# Designing a minibinder against a treble-clef zinc-finger domain

A histidine one residue past a cysteine gives this target site its character. It lies on a strand beside the cysteine-rich turn of a treble-clef zinc finger, a small fold that typically uses cysteines to hold a zinc ion. The target is the C-terminal treble-clef zinc-finger domain-containing protein annotated as an elongation factor G-binding protein, and the binder is an 86-residue minibinder. Both the structures and the binding outcomes described here were computed by structure prediction, and none was measured.

Target sequence: MRALTETEVRDAFINATPDELRVIAMPHDFVLTDWDHLDFFAWRDPRTRGRGYVIAERDGEPTGVVLRAAEGQSRARSAMCNLCHTMQPGDQVSLFTARKAGSAGEQGDTVGTYMCADLSCHETVRLAAPLAPSEIRASVDRKIDGTKRRTEEFVDRVREVADIAR

Starting binder sequence: GVRVEPKVDDDGIEYFVVSFLAPDGSRHTFDLNQIGQLLNLLDELERRFKNDPEVQEFVQKLRKLMEEFGNPTDADLAKLFELAMN

The histidine is the target's His85. In the starting model, the binder's Asp9 and Asp11 hydrogen-bonded to it and Ile13 packed against it. Nearby, binder Asp10 and Asp11 formed salt bridges with target Arg149 and Arg150. The binder's third strand, residues 25 to 30, ran along target residues 108 to 112, largely through backbone hydrogen bonds. Its first helix covered a patch that includes the target's Arg75, Met80 and Tyr114. Each step below changed one or two binder residues and was compared with the parent, the best design so far.

1. Leucine 39 to tryptophan's opposite in character, the polar glutamine, was the first change: leucine 39 to glutamine, on the first helix. It was expected to leave affinity about the same, so the starting design remained the parent. Leu39 had packed on the target's Arg75, and Gln39 did too. A plausible reading is that the long side chain of arginine accepts either a greasy or a polar neighbor here.

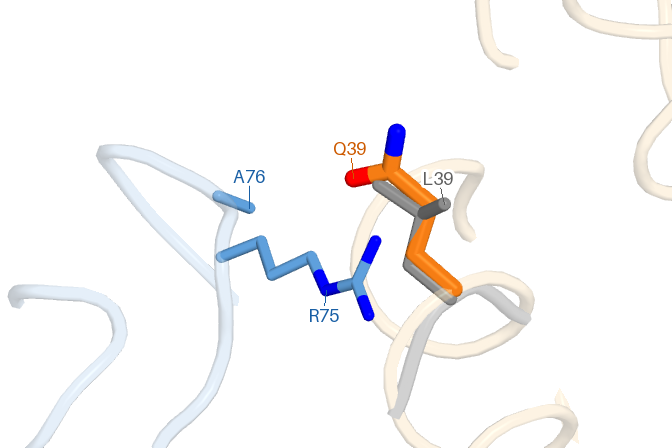
Leucine 39 to glutamine, with the old side chain in gray, the new one in orange and the target's Arg75 and Ala76 in blue. Only one of the repeated predictions is pictured each time, with dashes for its possible hydrogen bonds; some don't hold up in repeat predictions, and the text doesn't count them.

2. The next change was leucine 32 to proline, in the loop that leads into the first helix. It was expected to enhance affinity, and the design became the new parent. Leu32 had made only slight contact with the target's Tyr114, whereas Pro32 packed against it. Next door, binder Asp31 gained hydrogen bonds to target Asn82 but lost its backbone pairing with Gly112. Proline often sits well against aromatic rings, which probably helped, though the neighboring shifts may have contributed.

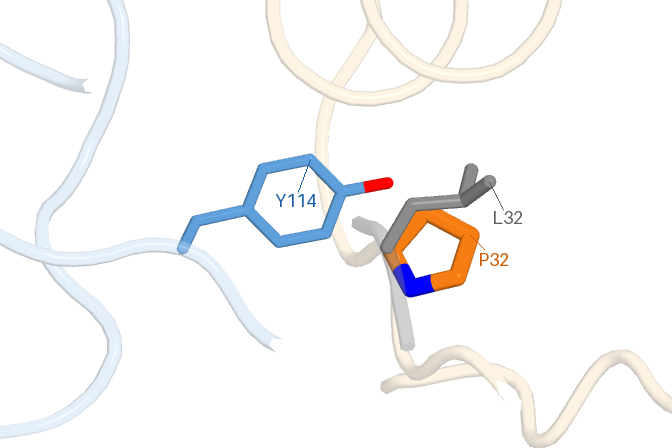
Leucine 32 to proline, shown with the target's Tyr114.

3. Two changes came together: glutamine 34 to valine, in the same loop, and glutamine 37 to tyrosine, on the first helix. The pair was expected to reduce affinity sharply, and the parent stayed. Gln34 had packed on target Ala79, Met80 and Met87, and its side chain had hydrogen-bonded to the backbone of Met80. Gln37 had reached that backbone as well, along with Asn82 and Tyr114. The model of the variant was too uncertain to read new contacts from. Valine cannot hydrogen-bond through its side chain, which may be part of the problem, but the two changes cannot be separated.

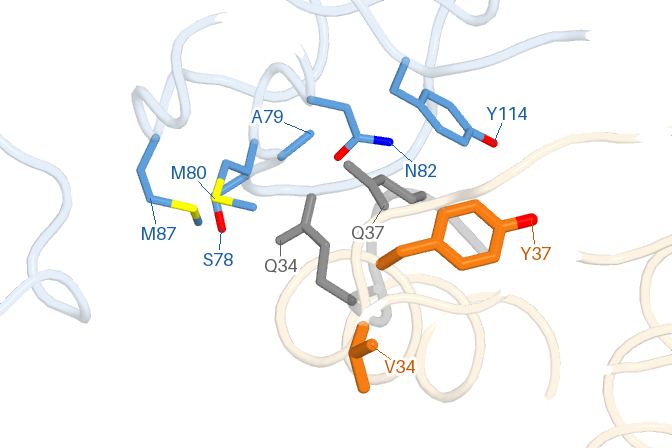
Glutamine 34 to valine and glutamine 37 to tyrosine, shown with the target's Ser78, Ala79, Met80, Asn82, Met87 and Tyr114.

4. Glutamine 37 to arginine and asparagine 40 to arginine put two positive charges on the first helix. Together they were expected to reduce affinity greatly, and the parent was kept. Gln37 had made the polar contacts described above, and Asn40 had hydrogen-bonded to the target's Ser74. Again the predicted complex was not reliable enough to show what replaced them. The target's own Arg75 is close by, so charge repulsion is a reasonable suspect, with no way to say which arginine mattered more.

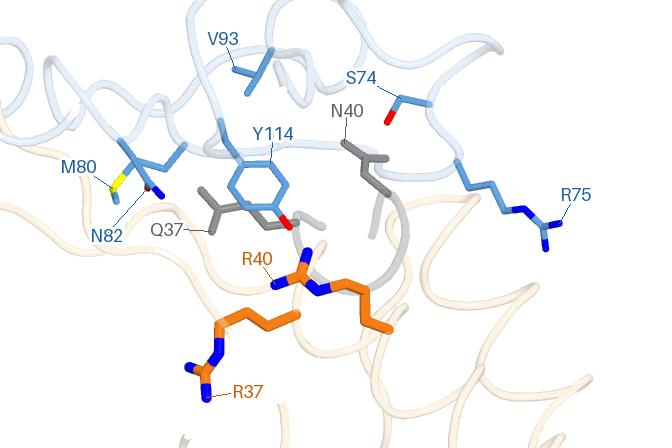
Glutamine 37 to arginine and asparagine 40 to arginine, laid onto the earlier design's pose, with the target's Ser74, Arg75, Met80, Asn82, Val93 and Tyr114.

5. Proline 32 to glycine revisited the loop position from step 2. It was expected to cause a large loss of affinity, leaving the parent in place. Pro32 had packed on target Tyr114, and Gly32 held no lasting contact with the target. Binder Arg48 picked up a hydrogen bond and packing with Thr110, without making up the difference. Glycine has no side chain to offer the aromatic ring, which fits the result.

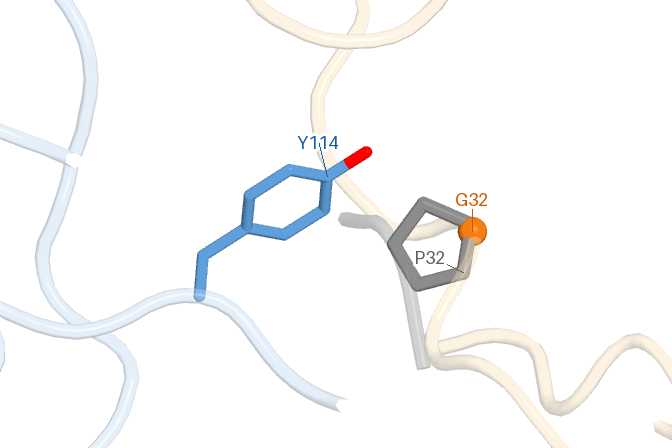
Proline 32 to glycine, shown with the target's Tyr114.

6. Arginine 48 to glutamate, on the first helix, was paired with threonine 73 to aspartate, in a loop away from the target. The pair was expected to enhance affinity, and this design became the parent. Arg48 had come only lightly near target Thr97 and Thr110, while Glu48 came lightly near Arg68. Residue 73 had no steady contact before or after. A negative charge near the target's arginine is a sensible match, but these contacts are slim evidence, and the gain cannot be assigned to either change alone.

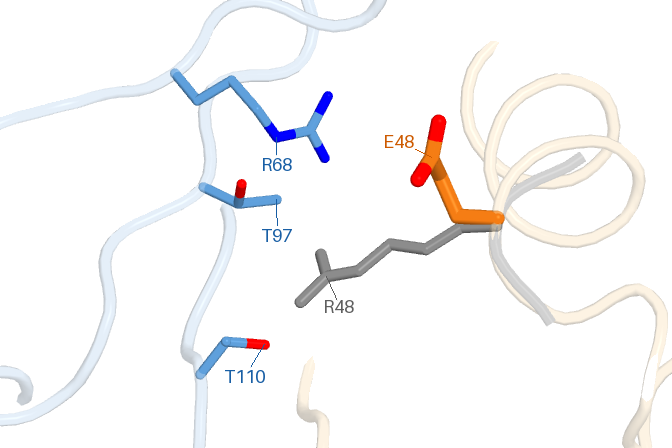
Arginine 48 to glutamate, shown with the target's Arg68, Thr97 and Thr110.

7. Two glycines were changed to alanine: glycine 25, at the start of the third strand, and glycine 36, at the start of the first helix. Affinity was expected to fall steeply, so the parent did not change. Gly25 had sat at the edge of target Asp109, and Gly36 had lightly touched Ala76, Ser78 and Ala79. The variant's pose was too doubtful to compare. Alanine is only slightly larger than glycine, so one or both sites may have little room to spare, but the pair does not show which.

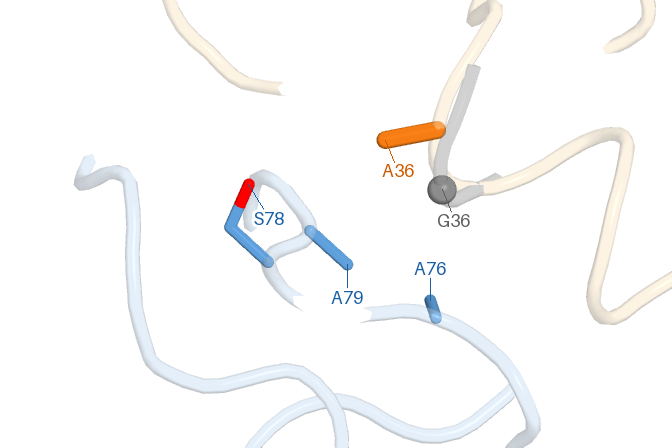
Glycine 36 to alanine, laid onto the earlier design's pose, with the target's Ala76, Ser78 and Ala79.

8. Glutamate 48 to isoleucine tested one of the positions from step 6. It was expected to reduce affinity by a wide margin, and the parent held. Glu48 had been lightly near the target's Arg68, and Ile48 had no steady contact, although binder Glu44 now packed on Ala70. Losing a negative charge near an arginine is the likeliest reason, yet so light a contact does not fully account for so large a drop.

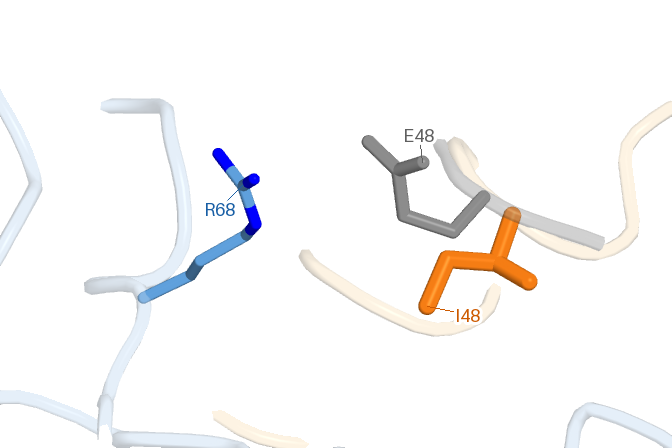
Glutamate 48 to isoleucine, shown with the target's Arg68.

9. Glutamine 34 to tryptophan placed a large aromatic side chain in the loop before the first helix. It was expected to reduce affinity, and the parent was retained. Trp34 still packed on target Ala79 and Met87 but lost both the packing on Met80 and the hydrogen bond to its backbone. Elsewhere, binder Arg47 gained a salt bridge with Glu71. Extra bulk apparently did not replace what the smaller, polar glutamine had provided.

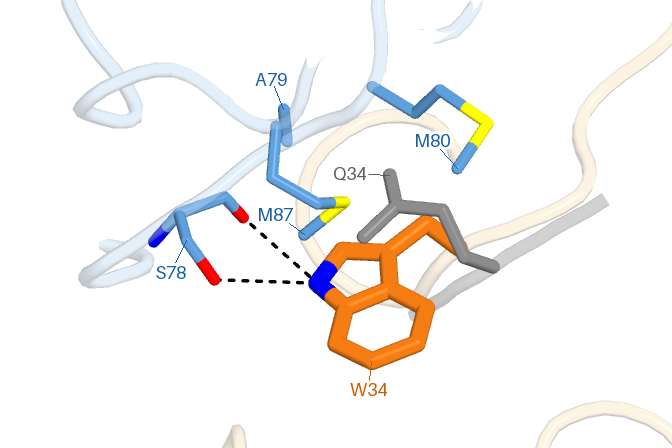
Glutamine 34 to tryptophan, shown with the target's Ser78, Ala79, Met80 and Met87.

10. Leucine 21 to aspartate, on the second strand, was expected to make little difference to affinity, and the parent carried on. Neither side chain had a steady contact with the target. The one nearby shift brought binder Arg27 close to the target's Arg166, a pairing of like charges. A position without target contacts would be expected to matter little for binding.

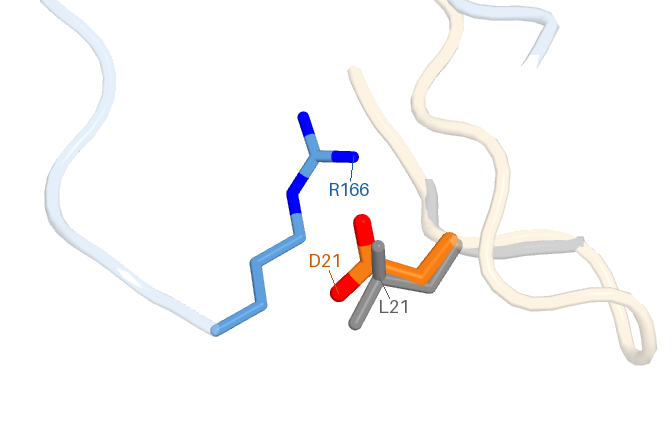
Leucine 21 to aspartate, shown with the target's Arg166.

11. Isoleucine 13 to methionine, on the second strand, was combined with leucine 39 to glycine, on the first helix. Together they were expected to reduce affinity, so the parent stayed. Met13 kept the packing on His85 and added Met80, but Gly39 lost Leu39's contact with the target's Ala76. Binder Asp10 also lost its salt bridge with Arg149, and Asp11 let go of His85. Those losses may explain the result, but the two changes cannot be told apart.

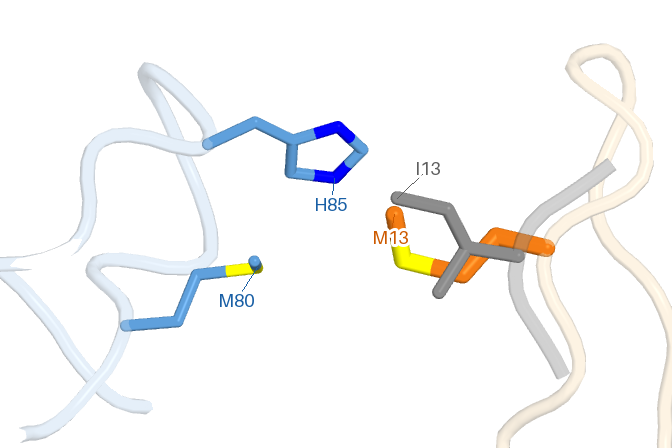
Isoleucine 13 to methionine, shown with the target's Met80 and His85.

12. Aspartate 10 to glutamate, in a loop, came with arginine 27 to glutamate, on the third strand. The combination was expected to cost a great deal of affinity, and the parent was unchanged. Asp10 had formed a salt bridge with target Arg149 while sitting near the like-charged Glu153. Arg27 had paired with Asp109 and Thr110 through its backbone. The new pose could not be trusted, so the contacts do not explain the loss. The first change kept the charge and the second reversed it, but neither was tested alone.

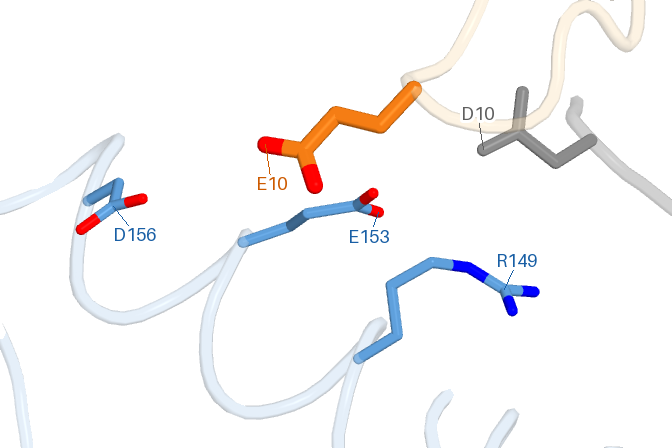
Aspartate 10 to glutamate, laid onto the earlier design's pose, with the target's Arg149, Glu153 and Asp156.

13. Serine 26 to leucine, on the third strand, was expected to reduce affinity severely, and the parent remained. Ser26 had packed on the target's Gly108, and Leu26 packed on both Gly108 and Gln107. More contact therefore came with a worse prediction. A bulky, greasy side chain may suit this spot poorly, though the contacts themselves do not show why.

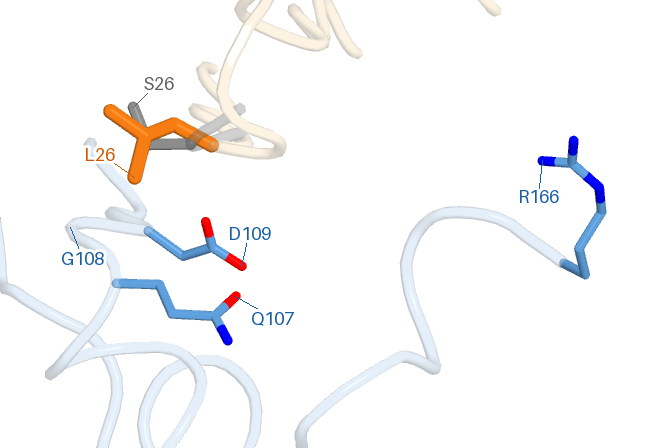
Serine 26 to leucine, shown with the target's Gln107, Gly108, Asp109 and Arg166.

14. Aspartate 11 to tyrosine, in the loop facing His85, was expected to reduce affinity, leaving the parent as it was. Asp11 had hydrogen-bonded to and packed on His85, and had formed salt bridges with Arg149 and Arg150. Tyr11 kept only Arg149, through a hydrogen bond and packing, and binder Ile13 lost its packing on His85. Swapping a negative charge for a neutral ring beside two arginines probably accounts for much of this.

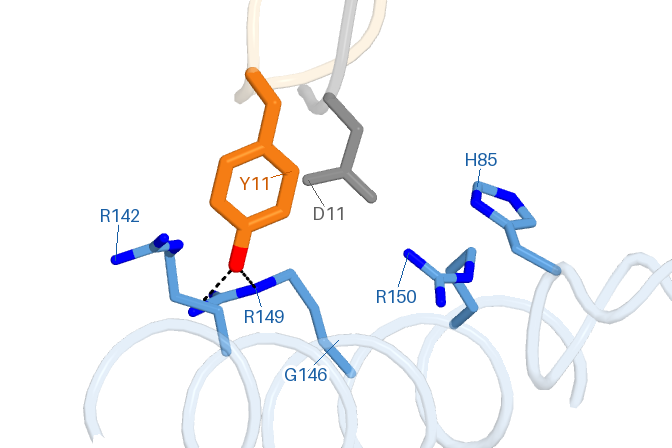
Aspartate 11 to tyrosine, shown with the target's His85, Arg142, Gly146, Arg149 and Arg150.

15. Arginine 27 to threonine and threonine 29 to isoleucine were made together on the third strand. They were expected to reduce affinity heavily, and the parent was kept. Both positions retained their backbone hydrogen bonds to the target, at Asp109, Thr110 and Gly112. Binder Ile13 and Leu39 even gained packing, on Met80 and Arg75, while Phe30 lost Gly112. These contacts do not explain so large a drop.

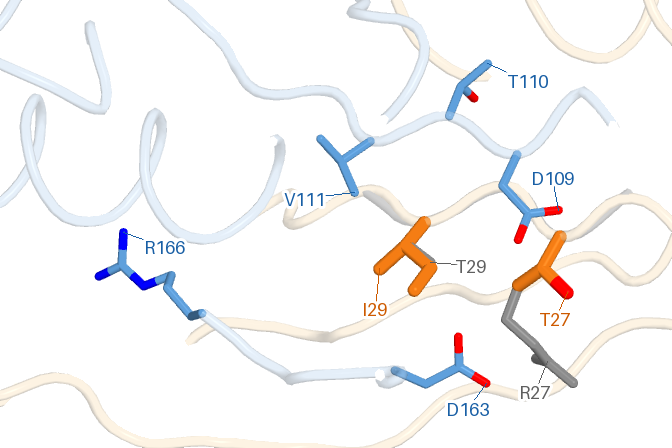
Arginine 27 to threonine and threonine 29 to isoleucine, shown with the target's Asp109, Thr110, Val111, Asp163 and Arg166.

16. Glutamine 34 to leucine returned to the loop position beside Met80. It was expected to reduce affinity, and the parent stood. Leu34 packed on Ala79, Met80 and Met87 just as Gln34 had, and Ile13 added packing on Met80. What disappeared was the side-chain hydrogen bond to Met80's backbone, which leucine cannot make. That loss is the likeliest cause.

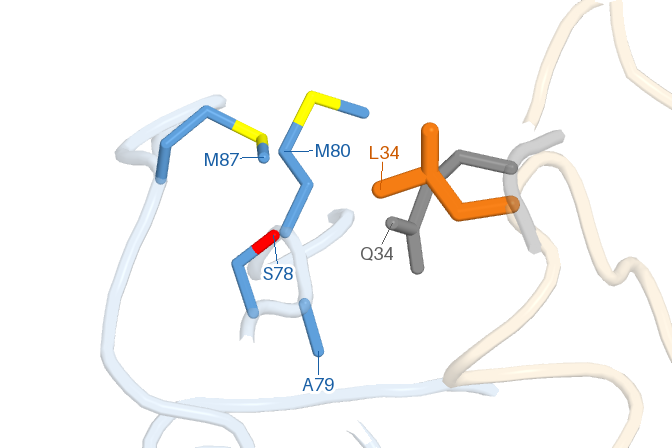
Glutamine 34 to leucine, shown with the target's Ser78, Ala79, Met80 and Met87.

17. Glutamate 44 to lysine reversed a charge on the first helix. It was expected to reduce affinity, and the parent was not replaced. Glu44 had formed a salt bridge with the target's Arg68 and packed on Leu95. Lys44 kept Leu95 and added Thr97, but the salt bridge was gone. A positive side chain near Arg68 is a poor electrostatic match, which fits the prediction.

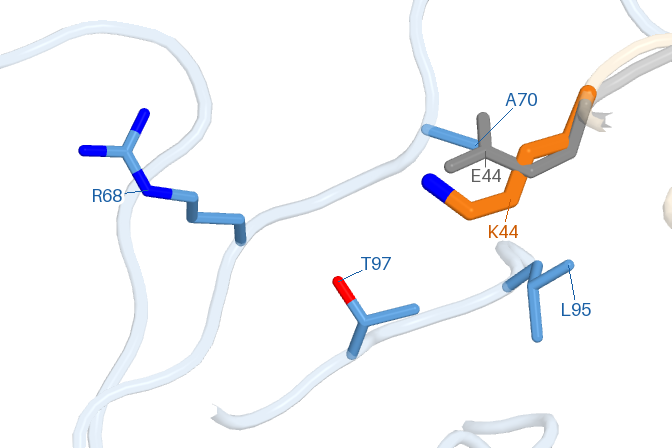
Glutamate 44 to lysine, shown with the target's Arg68, Ala70, Leu95 and Thr97.

The best design was therefore the one from step 6, carrying proline 32, glutamate 48 and aspartate 73. It was expected to have much higher affinity than the starting design.

Final binder sequence: GVRVEPKVDDDGIEYFVVSFLAPDGSRHTFDPNQIGQLLNLLDELEREFKNDPEVQEFVQKLRKLMEEFGNPDDADLAKLFELAMN

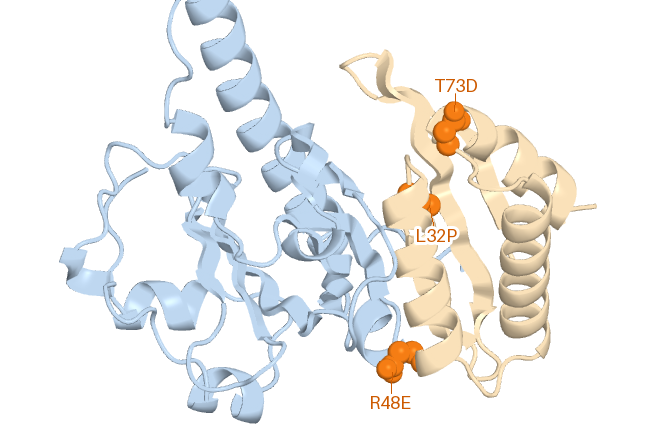
The whole final complex, with the target in pale blue, the binder in pale orange and the side chains that differ from the start as orange spheres.

What does this target want from a binder? The predictions favor negative side chains facing its arginines. Binder Asp11 serves Arg149, Arg150 and His85, and Glu44 serves Arg68; replacing either was expected to weaken binding. Glu48 also looks valuable near Arg68, although its contact is light and its arrival was tied to a second change. Asp10 bridges to Arg149, but it was altered only alongside Arg27, so its own weight is unknown.

Beside Tyr114, position 32 favors proline over both leucine and glycine. Position 34 favors glutamine, which combines packing with a hydrogen bond to Met80's backbone; leucine and tryptophan each lost that bond and were expected to bind less well. Gln37 and Asn40 make polar contacts worth keeping, though they were tested only in pairs.

Along the third strand, Ser26 is best left small and polar. The paired changes at 25 and 36, and those involving 27 and 29, also argue for caution, without showing which residue is sensitive. Position 39 tolerated glutamine, and position 21, away from the target, tolerated aspartate. Overall, the predictions advise against placing positive charge near Arg68 or Arg75, and against trading a specific polar contact for bulk alone.